Q: A tyrosine sits in a strand of the site, between a threonine and an alanine, with an aspartate in the adjoining loop. It belongs to the target, a DUF2845 domain-containing protein from Pseudoxanthomonas, and the binder is a nanobody.

The target sequence is: MRAAIFCFFLLLSAPALADTYAFGNRLVVSGDGAGKVMEVAGKPDRIVNLENEQGAVYGERWDYYLGGKTVSIYLIDGIVKQITEAR

The starting nanobody is: EVQLVESGGGLVQPGGSLRLSCAASGRTDDVNLMGWYRQAPGKGRELVAGIRVRDGRTGYADSVKGRFTISRDNAKNTLYLQMNSLRPEDTAVYYCAFSLREGNMFSLRNFDYWGQGTLVTVSS

Folding the sequences together gives this model.
């Protein structure tokens, strides 16, 4: 009971750090819908299902291959939750 | 190592213009990203406009595109935001920020140096 309450507050108390990425002169930000991502960044090069440890799908990762780097946009229920940029 | 000071905020009527300046001092050689962020009452801090130093590429939030222009004067170590056709919803504290990180991530957590902010109020 106490541990669950603490975990619940920790999960809810952190404001989501908004991710923002510039595709050309337009931005994709956390909270954007899949439609806006498509309009701004275009069709992803690869779409990967996000699975928990039990194999249940809970979202998608859209990968964009941009000149030797990969930009990944994580969508849950069609909403951007995270963006990463990796080489 | 980098100090940022904003200026140019104030009260302006809807449809008016303001030009914000961000004077940078200290060691700026490694700065890759520069941006203007704003925070309206009750809202999170959001990117308004950004520029990548390496190639001058700019990006704008949809809400300001076509009205705001980010620019820099490399010789004066100064970042600017020209704000035209101002609306009441542009009312916020505006911050300049610099980042040393490579790439195009303008996420708040990537910015190491922040100014103190300058208030812009758009009201009739």
């Amino acid at each position: 009971m106490r541990a669950a309450i603490f975990c619940f507050f920790l999960l809810l108390s952190a404001p989501a750090l908004a991710d923002t990425y510039a595709f050309g002169n337009r931005l994709v930000v956390s909270g954007d819908g899949a439609g806006k991502v498509m309009e701004v960044a275009g069709k992803p090069d690869r779409i990967v299902n996000l699975e928990n440890e039990q194999g249940a799908v809970y979202g998608e990762r859209w990968d964009y291959y941009l000149g030797g780097k990969t930009v990944s946009i994580y969508l849950i229920d069609g909403i951007v939750k995270q963006i990463t940029e990796a080489r | 190592e980098v100090q940022l000071v904003e200026s140019g905020g104030g009260l302006v009527q809807p449809g008016g213009s303001l030009r914000l300046s961000c004077a940078a001092s200290g060691r700026t050689d490694d700065v890759n990203l520069m941006g203007w962020y704003r925070q309206a009452p009750g809202k999170g801090r959001e990117l308004v406009a950004g520029i990548r130093v390496r190639d001058g590429r700019t990006g704008y939030a949809d809400s300001v595109k076509g009205r705001f222009t980010i620019s820099r004067d490399n010789a004066k170590n100064t970042l600017y935001l020209q704000m035209n056709s101002l609306r009441p919803e542009d009312t916020a504290v505006y911050y300049c920020a610099f980042s040393l990180r490579e790439g195009n991530m303008f996420s708040l957590r990537n910015f190491d140096y922040w100014g103190q902010g300058t208030l812009v109020t758009v009201s009739s």

How do the two meet?

A: Every structure here, and every verdict on whether a mutation strengthens, weakens or preserves binding, is computed rather than measured. Numbering is sequential along each chain and follows no antibody scheme.

That tyrosine is target Y21, and the binder's CDR3 loop runs alongside it. Binder N104 and M105 rest against Y21, while N104, F106 and S107 pair their backbones with target A22 and T20. Binder R109 forms a salt bridge with target D19. From the binder's framework, L47 touches target T20 and L27, and D62 pairs with the charges of target R26 and K36.

Q: With R57F and N104I together, does the binder become less sticky toward the target?

A: Yes, it is predicted to be far less sticky. Binder R57, in CDR2, only grazes target G24, but N104 hydrogen-bonds to target A22 through both backbone and side chain. The candidate has no reliable pose. Isoleucine cannot make that side-chain bond, which may matter, though neither mutation can be blamed alone.

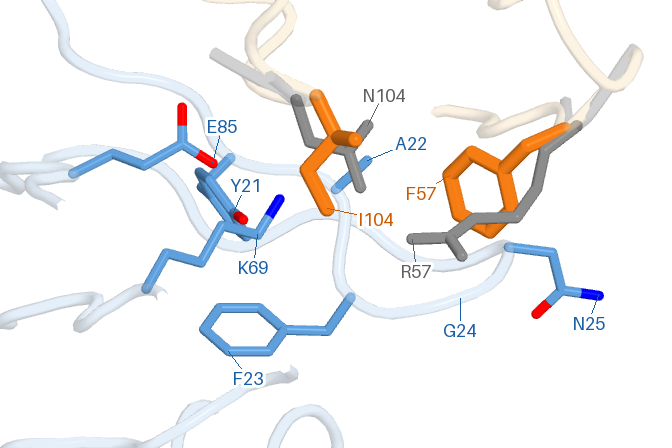
N104I and R57F are overlaid on the earlier design's pose, with old side chains gray, new ones orange, and target residues including Y21, A22 and G24 blue. These views use one predicted model apiece and draw its polar contacts as dashes; only those that persist from model to model count as bonds in the text.

Q: Is it true that R109H would leave binding unaffected?

A: No, predicted binding drops. The CDR3 arginine forms a salt bridge with target D19, and with histidine the binder cannot be placed confidently. Histidine is shorter and mostly uncharged at neutral pH, so it probably makes a poor partner for the aspartate.

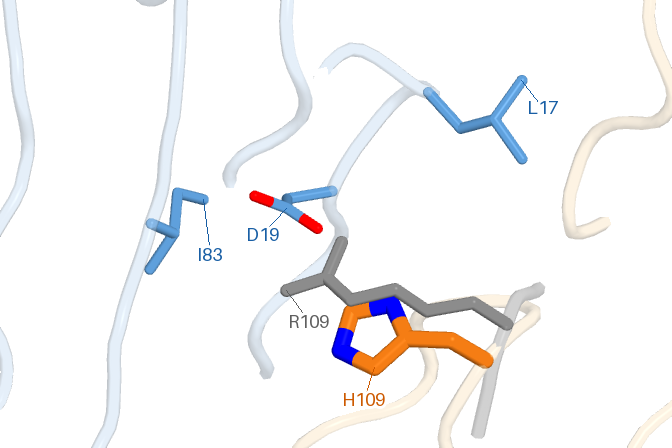
R109H is shown with target L17, D19 and I83.

Q: Does the F106W candidate represent an improvement?

A: No, it is a large predicted regression. Binder F106 lies against target T20 and A22 while its backbone bonds to T20. With tryptophan, no dependable arrangement emerges. The larger ring may be hard to accommodate so close to the paired backbones.

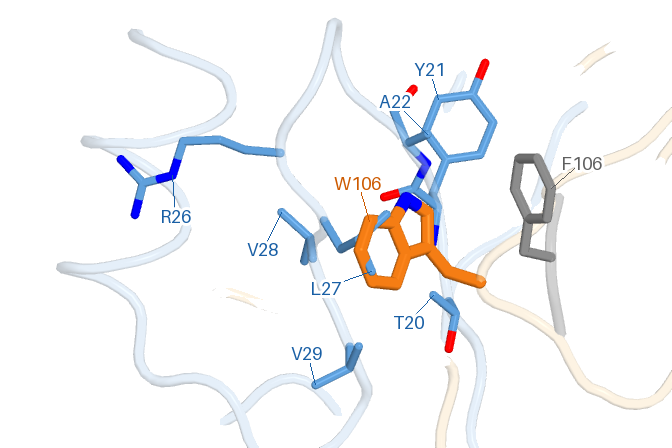
F106W is overlaid on the earlier design's pose, near target T20, A22 and L27.

Q: How does M105R affect the thermodynamic favorability of binding?

A: Computed favorability goes down sharply. Binder M105 nestles against target Y21, I83 and E85, whereas the arginine candidate's placement is uncertain. Although E85 offers an opposite charge, the aromatic ring and isoleucine beside it seem to call for a nonpolar side chain.

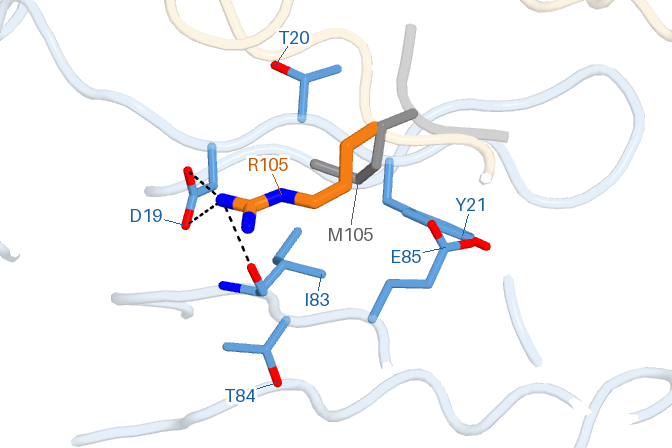
M105R is shown with target residues including Y21, I83 and E85.

Q: Is R57Y a gain-of-affinity mutation?

A: No, it reduces predicted affinity, so the starting nanobody remains the best design so far. The arginine merely brushes target G24, and the tyrosine candidate has no trustworthy pose. So light a contact does not explain the loss.

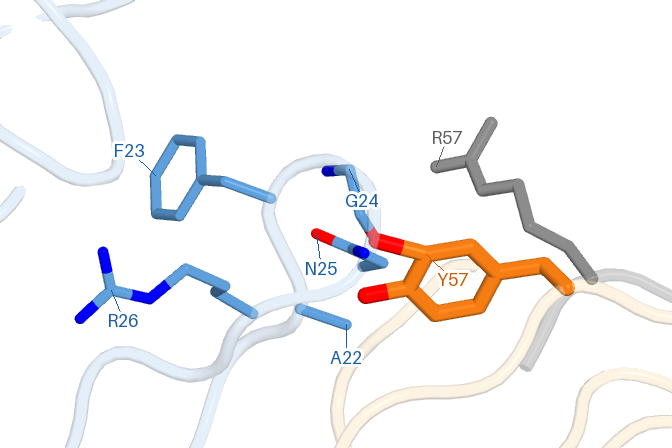
R57Y is shown beside the target stretch from A22 to R26.

Q: How does L108M change binding?

A: It boosts predicted binding, and this candidate becomes the best design so far. At this CDR3 position, leucine and methionine both just skim target A18. Unbranched methionine may adapt more easily to the target's loop, but the contacts show no clear cause.

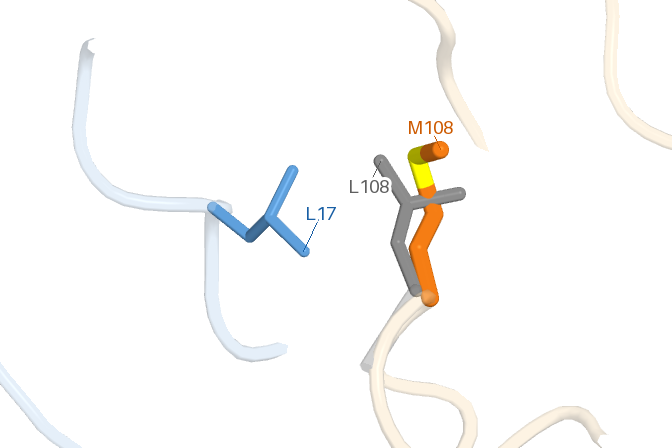
L108M is shown with target L17.

Q: With T58A added, does the binder become less sticky?

A: No, it is predicted to become stickier, and T58A joins L108M in the best design so far. Both threonine and alanine at this CDR2 position make only glancing contact with target G24 and N25. Removing a branched, polar side chain might help the binder's own loop settle, though the contacts leave the gain unexplained.

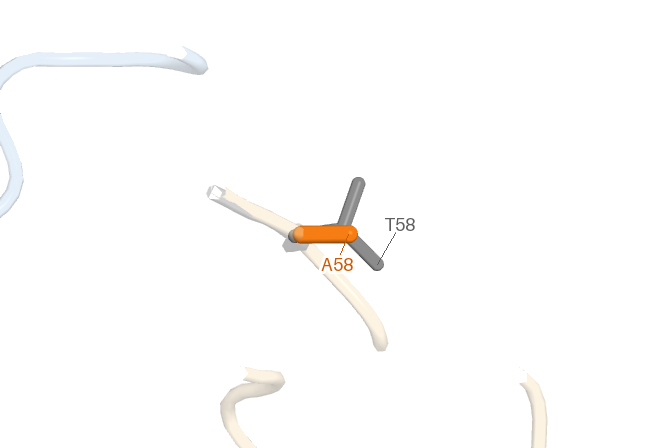
T58A is shown with no target residue close enough to be drawn.

Q: Would A58L leave binding unaffected?

A: No, modelled binding drops steeply. Leucine, like alanine, hardly reaches target G24 and N25. The added bulk earns no new contact, but why it costs so much is unclear.

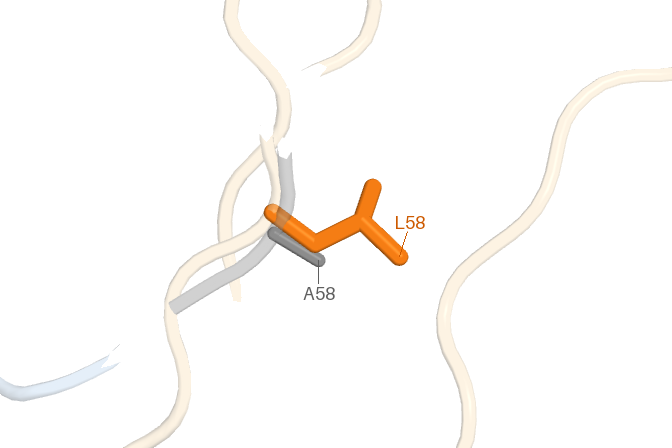
A58L is shown without target residues, as none lies near enough.

Q: Is A58W an improvement?

A: No, it is a major regression in the predictions. Tryptophan still only grazes target G24 and N25, and the backbone hydrogen bond between binder Y60 and target N25 disappears. The rigid ring may shift the neighboring binder backbone while offering the target nothing in return.

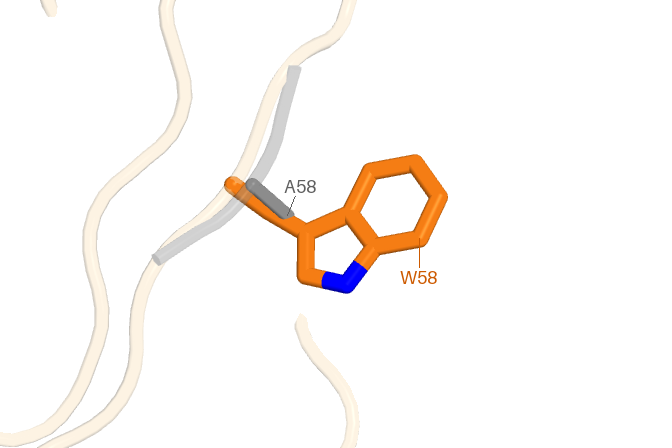
A58W is shown with no target residue within drawing range.

Q: What happens to the favorability of binding with F106W and M108E together?

A: It is predicted to go down. Binder W106 keeps the backbone bond and packing with target T20 but loses touch with A22, and binder N104 loses its backbone bond to A22. M108 has no stable contact in the best design so far, and glutamate there only brushes target A18. Disturbed pairing with the target strand is a plausible cause, but the two mutations' shares are unknown.

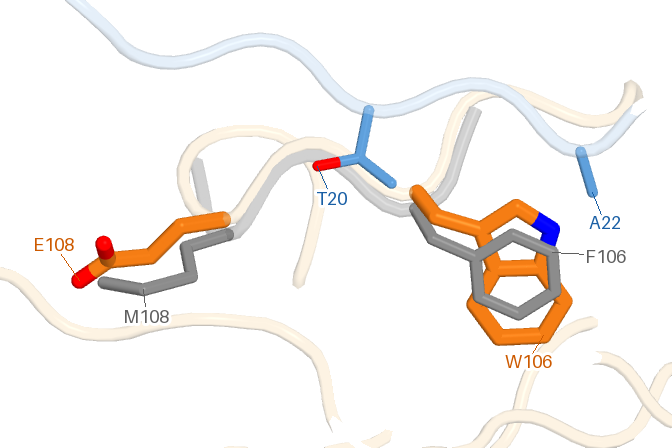
F106W and M108E are shown with target T20 and A22.

Q: Does pairing F106W with N110Y give a gain of affinity?

A: No, it greatly reduces expected affinity. Binder N110, in CDR3, has no lasting target contact, while F106 holds target T20 and A22. The candidate cannot be positioned reliably. That resembles F106W alone, so the tyrosine offers no evident rescue.

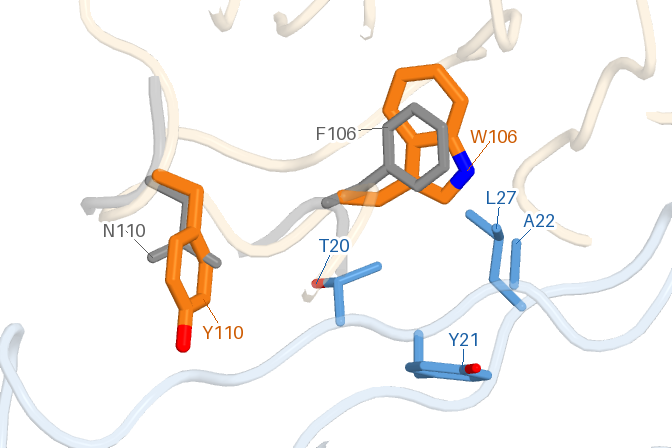
F106W and N110Y are overlaid on the earlier design's pose, with target T20, Y21, A22 and L27.

Q: Briefly, what does N104L do to binding?

A: It erodes predicted binding. Leucine preserves what asparagine does in the best design so far: packing against target Y21 and backbone bonds to A22 and E85. Elsewhere, binder L47 loses contact with target T20. That suggests a small shift in how the nanobody sits, since the local contacts do not account for the decline.

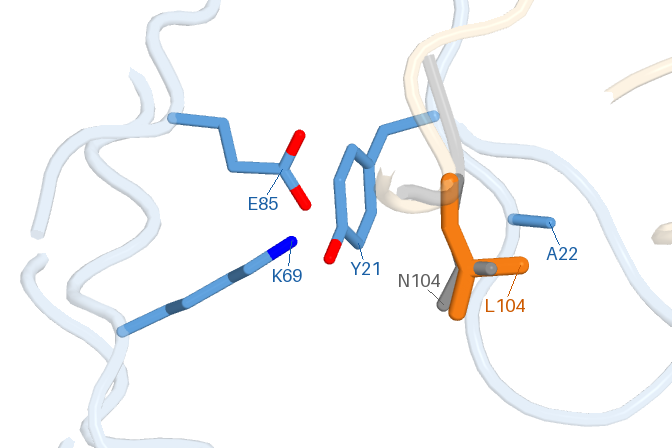
N104L is shown with target Y21, A22, K69 and E85.

Q: With R57L and F106W, does the binder become less sticky?

A: Yes, less sticky, by prediction. Binder R57 has no persistent contact in the best design so far, and leucine gains packing against target G24. W106 retains phenylalanine's contacts with target T20 and A22. These contacts do not explain the loss, although F106W also fares poorly alone.

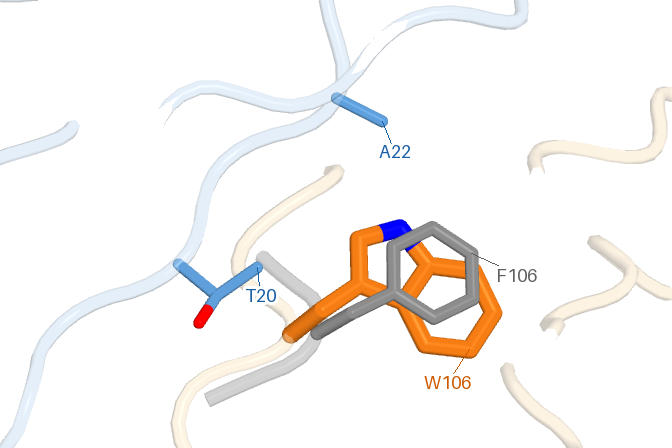
F106W is shown with target T20 and A22.

Q: Is it true that R57L with M108E would leave binding as it is?

A: No, computed binding falls. Binder L57 settles against target G24 and E108 against target L17, where neither old residue has a steady contact. More contact evidently need not help. The pair removes a positive charge and adds a negative one, which might be unwelcome near target D19, but neither mutation is isolated.

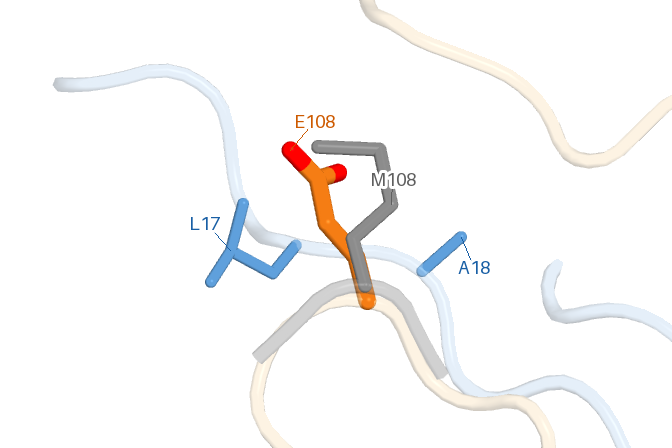
M108E is shown with target L17 and A18.

Q: Does the candidate with A58R and G59L represent an improvement?

A: Yes, a predicted improvement, and both mutations enter the best design so far. Binder G59, in CDR2, scarcely reaches target G24, N25 and L27, while leucine packs against A22, N25 and L27. R58 makes no steady contact where alanine grazes G24 and N25.

Three interactions vanish: binder Y60's backbone bond to target N25, binder D62's salt bridge to target R26, and binder N104's backbone bond to target E85. The new, largely nonpolar packing may outweigh them, although this candidate alone cannot assign the credit.

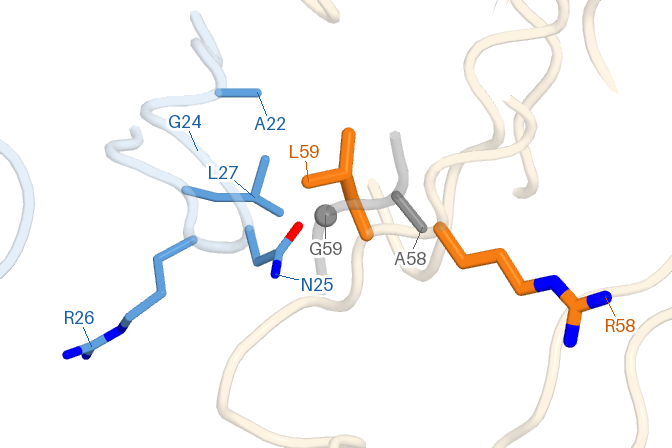
G59L and A58R are shown with target residues including A22, N25 and L27.

Q: How is the favorability of binding affected by L59G, with R58 kept?

A: It goes far down in the predictions, so L59 stays. Glycine gives up the packing against target A22, N25 and L27 for fleeting contact. Binder Y60 and D62 regain their interactions with target N25 and R26, but binder N104 stops packing against target A22, and binder R52 approaches the like charge of target K69.

This isolates the leucine: with R58 present, its side chain appears to be worth more than the restored polar contacts. Whether R58 itself helps remains open.

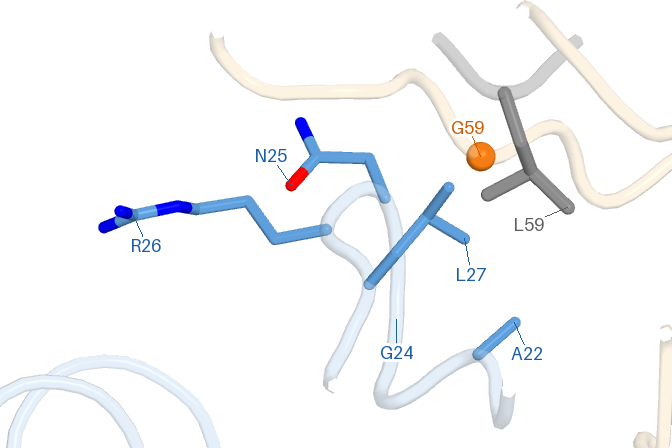
L59G is shown with target residues including A22, N25 and L27.

Q: Which design is the best overall?

A: It carries T58R, G59L and L108M relative to the start. It is predicted to bind far better than the starting nanobody, and its interface is modelled with confidence.

Its sequence is: EVQLVESGGGLVQPGGSLRLSCAASGRTDDVNLMGWYRQAPGKGRELVAGIRVRDGRRLYADSVKGRFTISRDNAKNTLYLQMNSLRPEDTAVYYCAFSLREGNMFSMRNFDYWGQGTLVTVSS

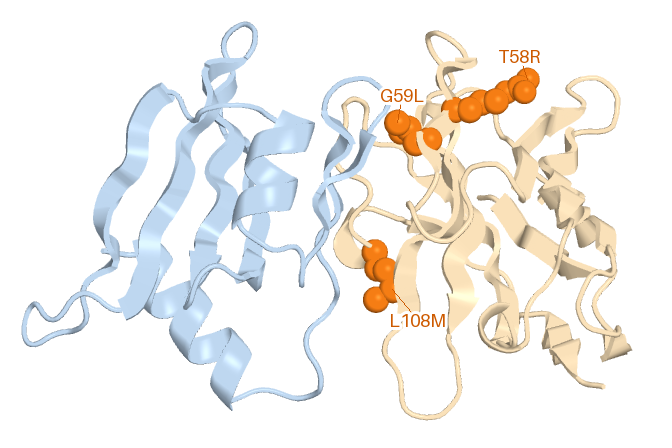
The whole final complex is shown with the target pale blue, the binder pale orange, and side chains that differ from the start as orange spheres.

Q: What does this target want from a binder?

A: The predictions favor a CDR3 that pairs its backbone with the target strand from T20 to A22. On the binder, that means asparagine at 104 against target Y21 and A22, flexible nonpolar methionine at 105 against Y21, I83 and T84, and phenylalanine at 106 over T20 and A22. Target D19 takes a hydrogen bond from binder S107 and a salt bridge from R109. Methionine is preferred to leucine at binder 108, and in the final design it rests on target L17.

Beside CDR3, they favor leucine at binder 59, covering target A22, N25 and L27, and arginine at 57, which ends up hydrogen-bonded to target N25. The framework contributes L47 against target T20 and L27, and D62 opposite target K36.

They disfavor tryptophan at binder 106, arginine at 105, leucine at 104, histidine at 109, tyrosine at 57, large hydrophobic residues at 58 and a return to glycine at 59. Overall, they favor keeping the CDR3 strand pairing intact while adding nonpolar packing beside it.